The target was dihydroneopterin aldolase, a folate-pathway enzyme, from Silvanigrellales. The binding site spanned a short helix, nearby strands and an exposed loop.

Target sequence, possibly a single domain: MSAFPHNNKLLKKQEFCWIHITDLRVFLYLGANQYEEKIGQNLRLDVSLKIQLNDTNDKLENTVDYSYVCEYITEKIKELNKIKLLEFLAEQLLNSIGSKFPKIAAARIAIEKGYVPLHNFTGKIKIEAEKEFY

Starting design, an 89-residue minibinder: GDEDEDEDEDEDEDEVVYPSVEEIAEVFEEGFGGEPSAAAARRESKKNPALRRWSNAMYAGMPDAEAARHLVKAAKAHIEILEELRRRQ

The two are predicted to dock like this:
């Protein structure tokens, strides 16, 4: 069947949805200074996944299991070390998500620090990154 | 649903000012009579309102046993940082 016709995705309209995972808490020993490396950081992640809706037929194997994505991210972070920048952490996670879940067309990650060790600072520090996959 | 939950959260998070590194270190230094332990670190972090707020933020969403292990490491590190700062003076 597929040996003769071209890729059939050209015959169907692409439809997408976004899955938003909010407030995923992770902890790791990383940072740009010795305090953050020694004390660790609690980070709040918001992860947005763009997936194709075509032909899911209400079956989990035909889509992305967001519970498994959460588990994957949590376990992946335990494997990461020697990371100093939140921007780099975001890049590593985005690349890993794209490689692990081929049905994800794009992803966005926001990372917010849970505690900022700056004198007289009561605000929040948050970075956002995104990547498209093919 | 704007009711506060009755679970170890007894402060308004929107107005919480976290203590400085030195303040945290001093509380831990004063609270330990010897080598920090998980039990001692948890007791000190719960007795002091500012330290309790800090520790709750640091270990949000973490199982208690895991949080306790990290808290001991954090307590030792804070005391070490305070000692280093004092040597520079």
């Amino acid at each position: 069947m597929s040996a003769f016709p071209h890729n059939n995705k050209l015959l169907k309209k692409q439809e997408f949805c976004w899955i938003h995972i909010t407030d995923l808490r992770v902890f790791l020993y990383l940072g740009a200074n010795q305090y953050e490396e020694k004390i660790g950081q609690n980070l709040r992640l918001d992860v947005s996944l763009k997936i194709q809706l075509n032909d899911t037929n209400d079956k989990l194997e035909n889509t992305v299991d967001y519970s498994y994505v959460c588990e994957y991210i949590t376990e992946k972070i335990k494997e990461l070390n020697k990371i100093k920048l939140l921007e780099f952490l975001a890049e590593q996670l985005l690349n890993s998500i794209g490689s692990k879940f081929p049905k994800i067309a794009a992803a966005r990650i926001a990372i917010e620090k849970g505690y900022v060790p700056l004198h007289n600072f009561t605000g929040k520090i948050k970075i956002e990154a995104e990547k498209e996959f093919y | 649903g704007d009711e506060d939950e009755d679970e170890d959260e007894d402060e308004d998070e929107d107005e919480v000012v976290y203590p400085s590194v030195e303040e945290i270190a001093e509380v831990f230094e004063e609270g330990f009579g010897g080598e920090p332990s998980a039990a001692a670190a948890r007791r000190e972090s719960k007795k002091n309102p500012a330290l309790r707020r800090w520790s709750n933020a640091m270990y949000a969403g973490m199982p208690d046993a895991e949080a306790a292990r990290h808290l001991v490491k954090a307590a030792k590190a804070h005391i070490e940082i305070l000692e280093e700062l004092r040597r520079r003076q």

At the start, the binder's fourth helix lay against target Phe27, Tyr29, Tyr35, Lys38 and Ile39. Binder Tyr18, Pro19, Trp54 and Met58 surrounded target Tyr115, and the backbone of Met58 and Ala60 hydrogen-bonded to target Asn42. All structures and binding outcomes here were predicted, with no measurements behind them.

## Mutant 1: His78 to Phe

Changing binder His78 to Phe was predicted to be affinity-neutral. In the fourth helix, histidine had hydrogen-bonded to target Tyr35 and touched Ile39. Phenylalanine kept only the Ile39 contact, suggesting that the hydrogen bond was dispensable. His78 stayed.

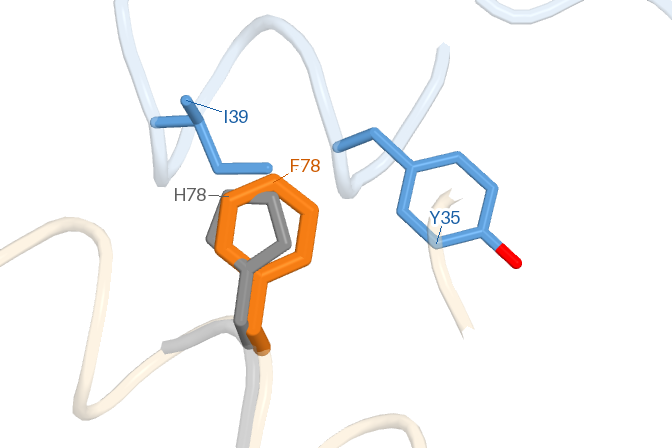
His78 to Phe beside target Tyr35 and Ile39, with the old side chain gray, the new one orange and target residues blue. Only one of the repeated predictions is pictured each time, with dashes for its possible hydrogen bonds; the discussion ignores those that don't recur across predictions.

## Mutant 2: Tyr59 to Phe

The Tyr59 to Phe mutant was modelled to bind as well as the current lead. Either ring, in the binder's third helix, rested against target Phe27, so the hydroxyl appeared to add little. Tyr59 stayed.

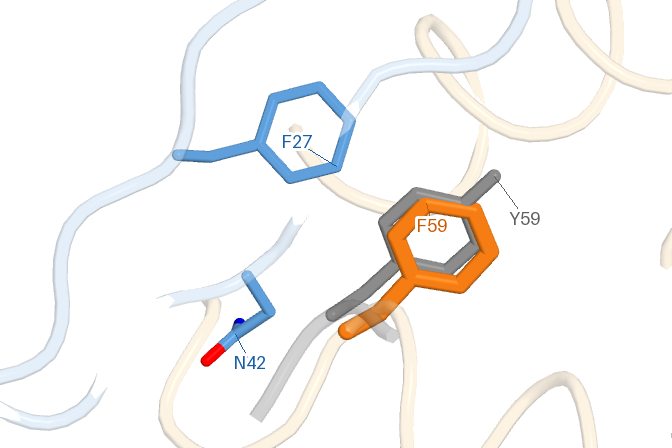
Tyr59 to Phe near target Phe27 and Asn42.

## Mutant 3: Tyr59 to Trp

Against the current lead, Tyr59 to Trp ranked far lower for predicted binding. The mutant could not be placed reliably on the target. The space beside target Phe27 may have suited a single ring but not the larger indole. The change was dropped.

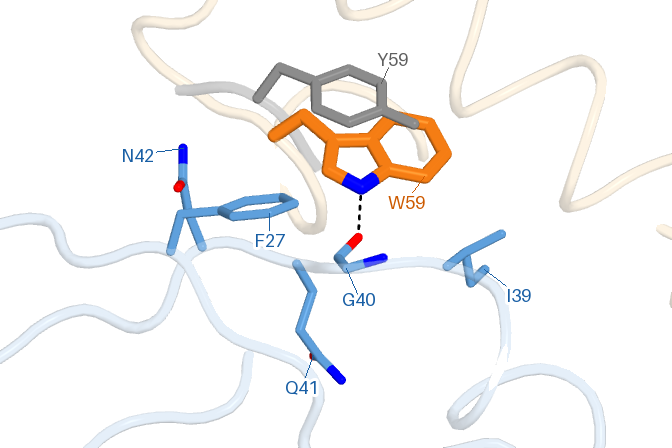
Tyr59 to Trp near target Phe27, Ile39 and Asn42.

## Mutant 4: His78 to Gln

With binder His78 changed to Gln, predicted recognition of the target was poorer. Glutamine still touched target Tyr35 but lost the hydrogen bond and the Ile39 contact, while binder Met58 lost its bond to target Asn42. Since phenylalanine had been tolerated, a ring reaching Ile39 probably mattered more than polarity. His78 stayed.

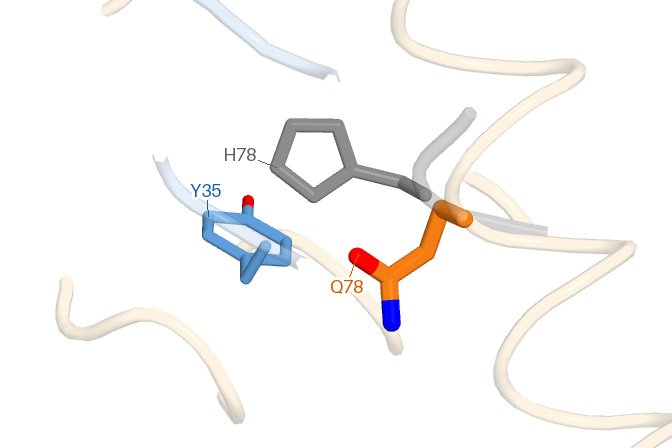
His78 to Gln beside target Tyr35, with the old binder laid onto the new pose.

## Mutant 5: Trp54 to Tyr

Trp54 to Tyr, in the binder's third helix, was computed to be affinity-neutral. The smaller ring still met target Tyr115, apparently enough in this design, although binder Ala60 lost its bond to target Asn42. The starting design remained the current lead.

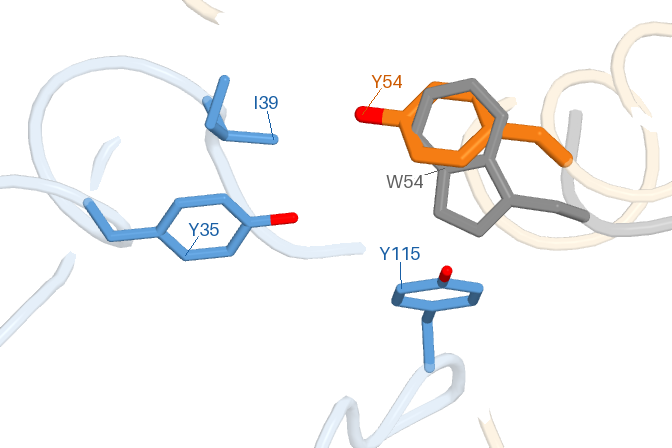
Trp54 to Tyr among target Tyr35, Ile39 and Tyr115.

## Mutant 6: Pro19 to Leu, His70 to Lys, Leu85 to Glu

Combining Pro19 to Leu, His70 to Lys and Leu85 to Glu gave a better predicted binder. In the binder's N-terminal loop, Leu19 kept the backbone bond to target Tyr115 and added one to the backbone of Leu118, plausibly because leucine has the amide hydrogen that proline lacks. Binder Val17 and Tyr18 also reached target Asn120. In the fourth helix, Lys70 held target Phe27 but let go of Tyr29, and position 85 stayed off the interface. No change could be credited alone; all three entered the current lead.

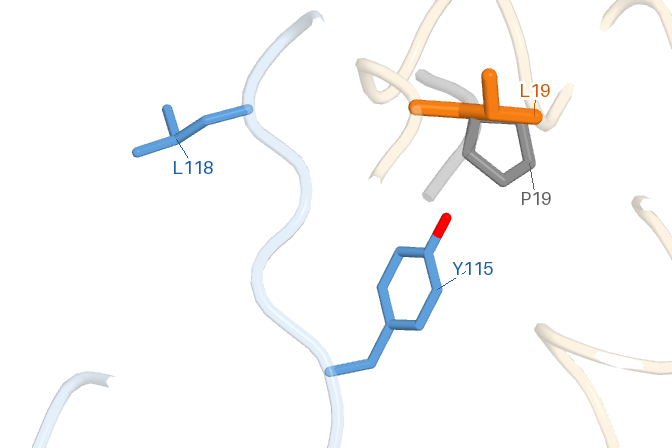
Pro19 to Leu beside target Tyr115 and Leu118, with the old binder laid onto the new pose.

## Mutant 7: Trp54 to Tyr

Benchmarked against this new lead, Trp54 to Tyr ranked lower for predicted binding. Binder Trp54 now bridged target Ile39 and Tyr115, whereas tyrosine reached only Tyr115. That shorter reach may explain why a previously harmless change carried a cost. Trp54 stayed.

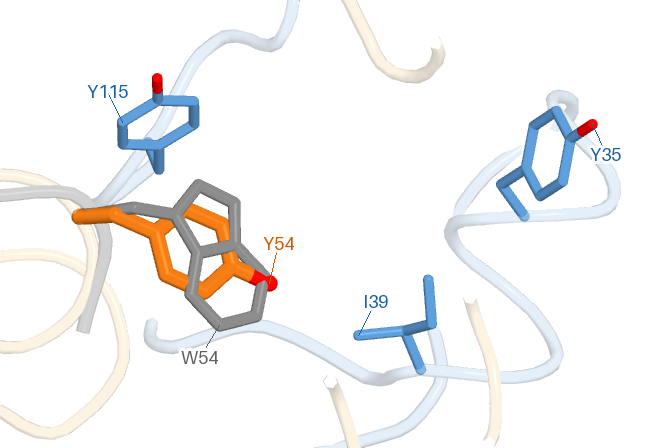
Trp54 to Tyr near target Tyr35, Ile39 and Tyr115.

## Mutant 8: Ile24 to Tyr, His78 to Asp, Glu80 to Trp

With Ile24 to Tyr, His78 to Asp and Glu80 to Trp together, predicted recognition was far poorer, and no trustworthy complex emerged. Binder Ile24, in the first helix, had touched target Tyr115, His78 had met Tyr35 and Ile39, and Glu80 had formed a salt bridge with Lys38. Crowding, a buried charge or the lost ion pair could each have contributed. None was kept.

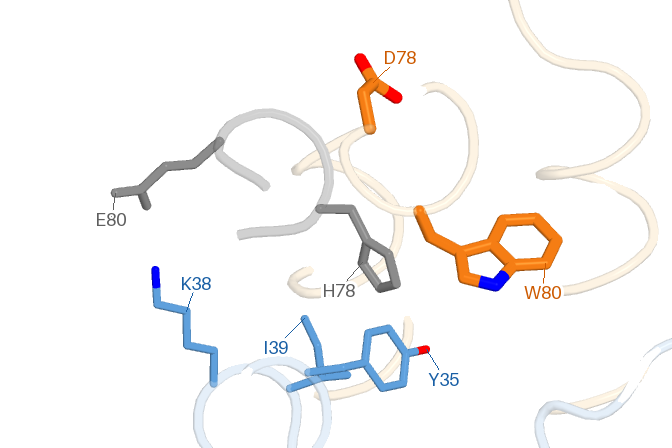
His78 to Asp and Glu80 to Trp near target Tyr35, Lys38 and Ile39, with the mutant laid onto the earlier design's pose.

## Mutant 9: Glu23 to Ser

Glu23 to Ser was predicted to reduce affinity. From the binder's first helix, glutamate had lain against target His119 and hydrogen-bonded to it. Serine seemed too short to do either, and binder Tyr18 also lost its backbone bonds to target Asn120 and Phe121. Glu23 stayed.

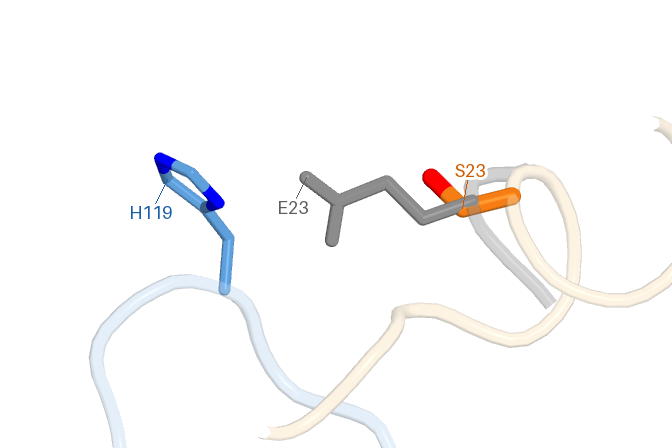
Glu23 to Ser beside target His119.

## Mutant 10: Ala57 to Ser

The Ala57 to Ser mutant was a worse binder in the model. This third-helix position still touched target Tyr115, but binder Ser20 and Glu23 lost packing against target His119. A hydroxyl may have fitted poorly where a plain methyl had met the ring. Ala57 stayed.

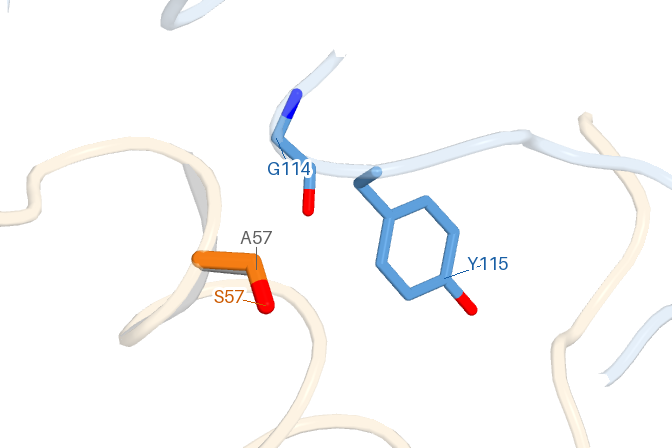
Ala57 to Ser beside target Gly114 and Tyr115.

## Mutant 11: Tyr18 to Asn

Tyr18 to Asn ranked above the current lead for predicted binding. In the binder's loop, asparagine kept the contacts with target Tyr115 and Phe121 and the backbone bonds to Asn120 and Phe121. It traded packing against Val116 for a hydrogen bond to that residue's backbone, suggesting that a short amide suited the target loop. The change was kept, although binder Trp54 no longer reached target Ile39.

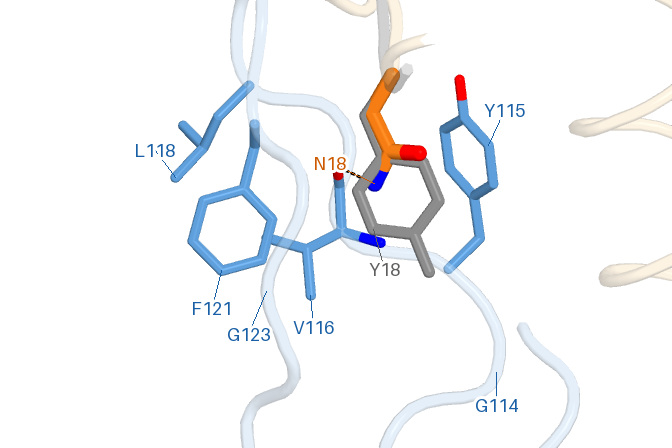
Tyr18 to Asn among target Tyr115, Val116, Leu118 and Phe121.

## Mutant 12: Ser45 to Val

With Ser45 changed to Val, computed recognition of the target improved. Neither residue, in the binder's second helix, made lasting contact with the target. Binder Lys73 gained a contact with target Tyr29, but the contacts did not clearly explain the result. Val45 joined the current lead.

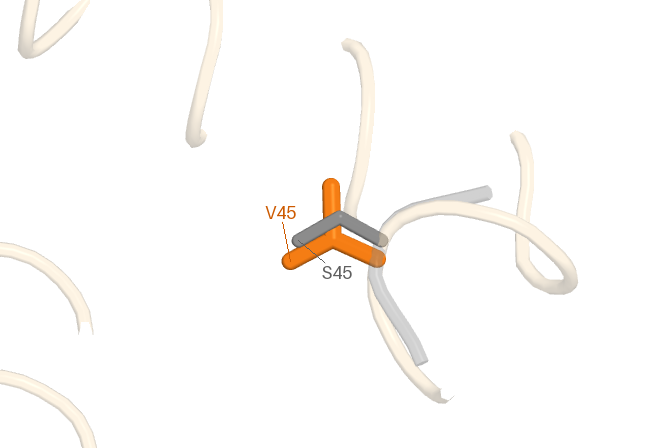
Ser45 to Val, with no target residue close enough to draw.

## Mutant 13: Val17 to Pro

Val17 to Pro was predicted to leave affinity about the same. Both small nonpolar residues, in the binder's loop, sat against target Asn120 and Thr122. The current lead was unchanged.

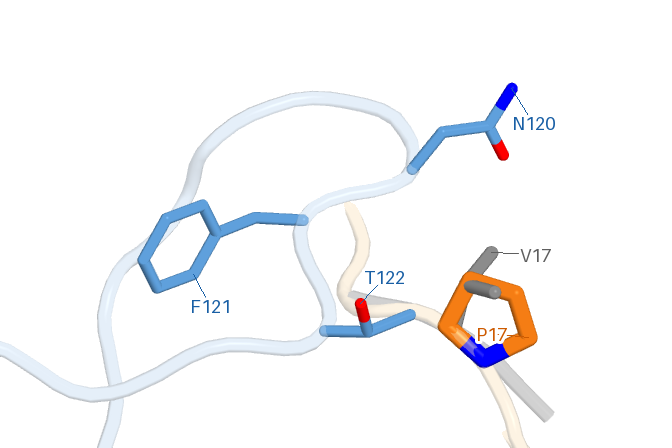
Val17 to Pro beside target Asn120, Phe121 and Thr122.

## Mutant 14: Val17 to Pro, Val21 to Asn

Pairing Val17 to Pro with Val21 to Asn gave a better predicted binder. Pro17 again met target Asn120 and Thr122, and Asn21, in the first helix, touched target Tyr35 and Pro117 as valine had. Since Pro17 alone had been neutral, the gain pointed to Asn21 or the pairing, though no new contact explained it. Both changes were carried forward.

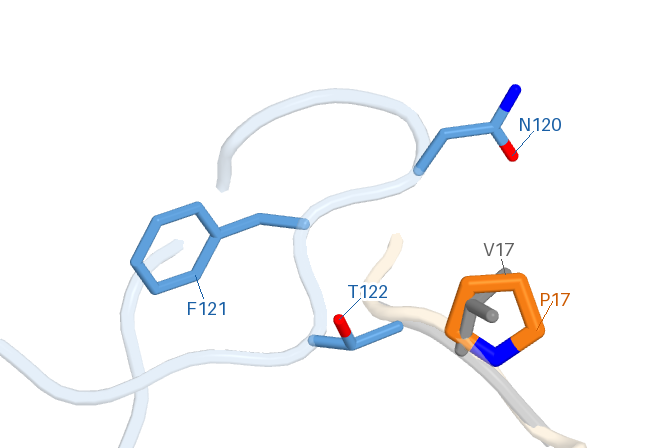
Val17 to Pro near target Asn120, Phe121 and Thr122.

## Mutant 15: Trp54 to Tyr, Ala57 to Gly

Trp54 to Tyr with Ala57 to Gly ranked below the current lead for predicted binding. Binder Tyr54 still met target Tyr115, but Gly57 only grazed it, and binder Met58 rearranged its bonding to target Asn42. Thinner packing around Tyr115 or glycine's weak helix preference could have been responsible. Neither change was kept.

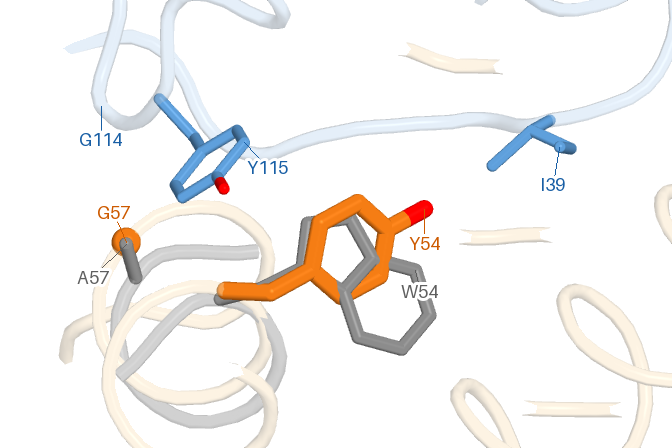
Ala57 to Gly and Trp54 to Tyr near target Ile39, Gly114 and Tyr115.

## Mutant 16: Tyr59 to Phe

With binder Tyr59 changed to Phe, predicted recognition matched that of the current lead. This time phenylalanine only brushed target Phe27 and Asn42, so close packing here seemed unnecessary. Tyr59 stayed.

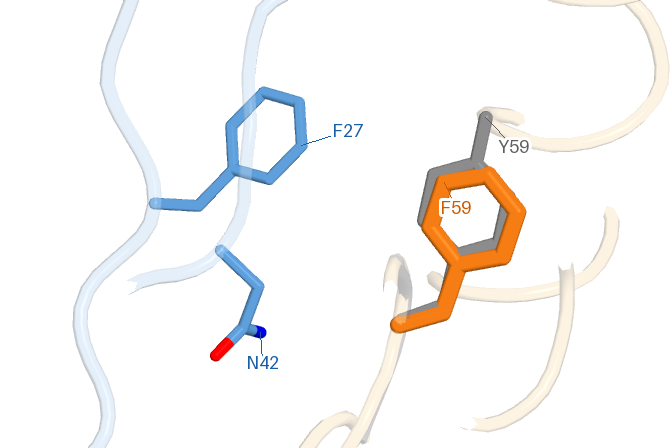
Tyr59 to Phe beside target Phe27 and Asn42.

## Mutant 17: Trp54 to Tyr, Ala57 to Gly, Arg69 to Ala

Together, Trp54 to Tyr, Ala57 to Gly and Arg69 to Ala were computed to reduce affinity. Binder Tyr54 again met target Tyr115, while Gly57 hardly reached it. Position 69, in the fourth helix, lay off the interface, and alanine there did not rescue the pair. All three were dropped.

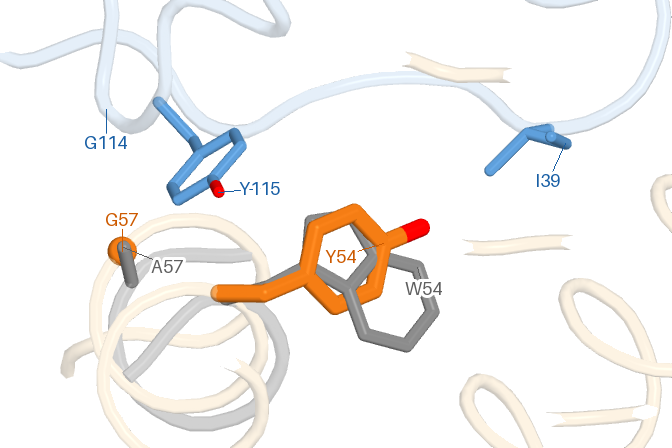
Ala57 to Gly and Trp54 to Tyr beside target Ile39, Gly114 and Tyr115.

## Mutant 18: Glu84 to Phe

The Glu84 to Phe mutant was expected to bind as well as the current lead. Both side chains, in the binder's fourth helix, merely skimmed target Gln34, leaving the ring little to engage. Glu84 stayed.

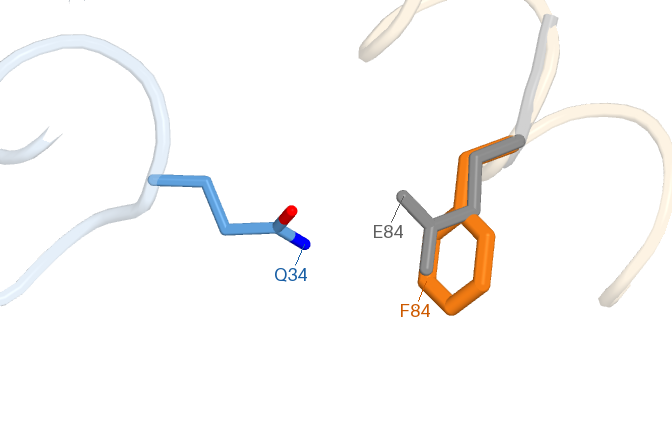
Glu84 to Phe near target Gln34.

## Mutant 19: Glu15 to Asn

Glu15 to Asn ranked level with the current lead for predicted binding. Neither residue, in the binder's acidic N-terminal stretch, settled against the target, so this charge appeared unimportant. Glu15 stayed.

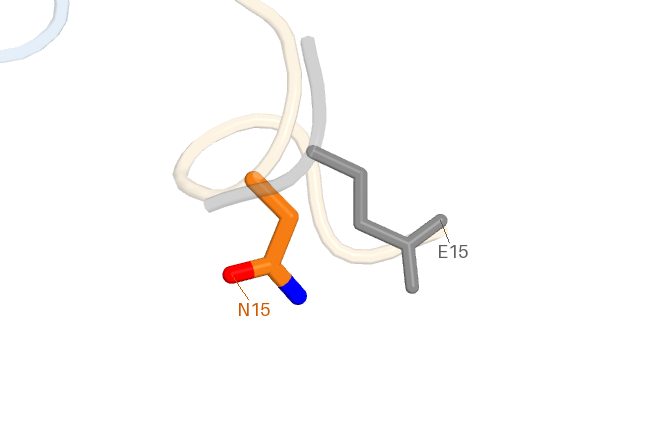
Glu15 to Asn, with no target residue near enough to show.

## The final design

Mutant 14 was the best overall, with far better predicted binding than the start and a confidently modelled interface. It carried Val17 to Pro, Tyr18 to Asn, Pro19 to Leu, Val21 to Asn, Ser45 to Val, His70 to Lys and Leu85 to Glu.

Final sequence: GDEDEDEDEDEDEDEVPNLSNEEIAEVFEEGFGGEPSAAAARREVKKNPALRRWSNAMYAGMPDAEAARKLVKAAKAHIEILEEERRRQ

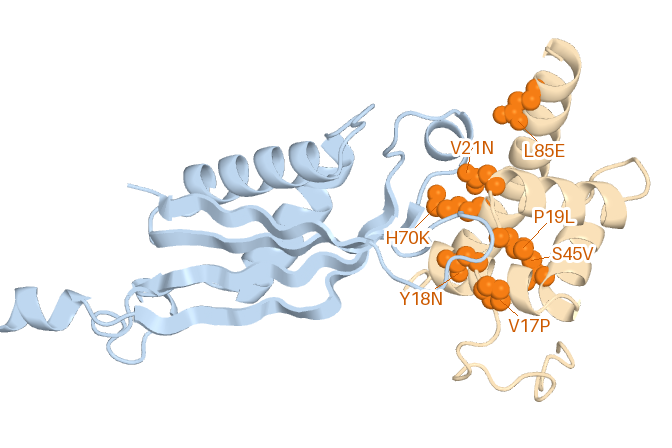
The final complex, with the target pale blue, the binder pale orange and side chains that differ from the start as orange spheres.

## What the target wanted

The predictions favored a binder loop running along target Tyr115 to Thr122 and hydrogen-bonding to its backbone. On the binder, that meant Val or Pro at 17, a short amide at 18 and Glu23 reaching target His119. Leu19 and Asn21 belonged to favored combinations but were never tested alone.

Target Tyr115 was best served by the broad ring of binder Trp54 and the methyl of Ala57. Target Tyr35 and Ile39 favored a ring at binder position 78, either His or Phe. Beside target Phe27, position 59 accepted Tyr or Phe, with the nearby binder backbone bonding to target Asn42.

The predictions argued against Trp at 59, Gln at 78, Ser at 23 or 57, and Tyr at 54 once the loops were paired, with or without Gly57. They also strongly disfavored Tyr24, Asp78 and Trp80 in combination.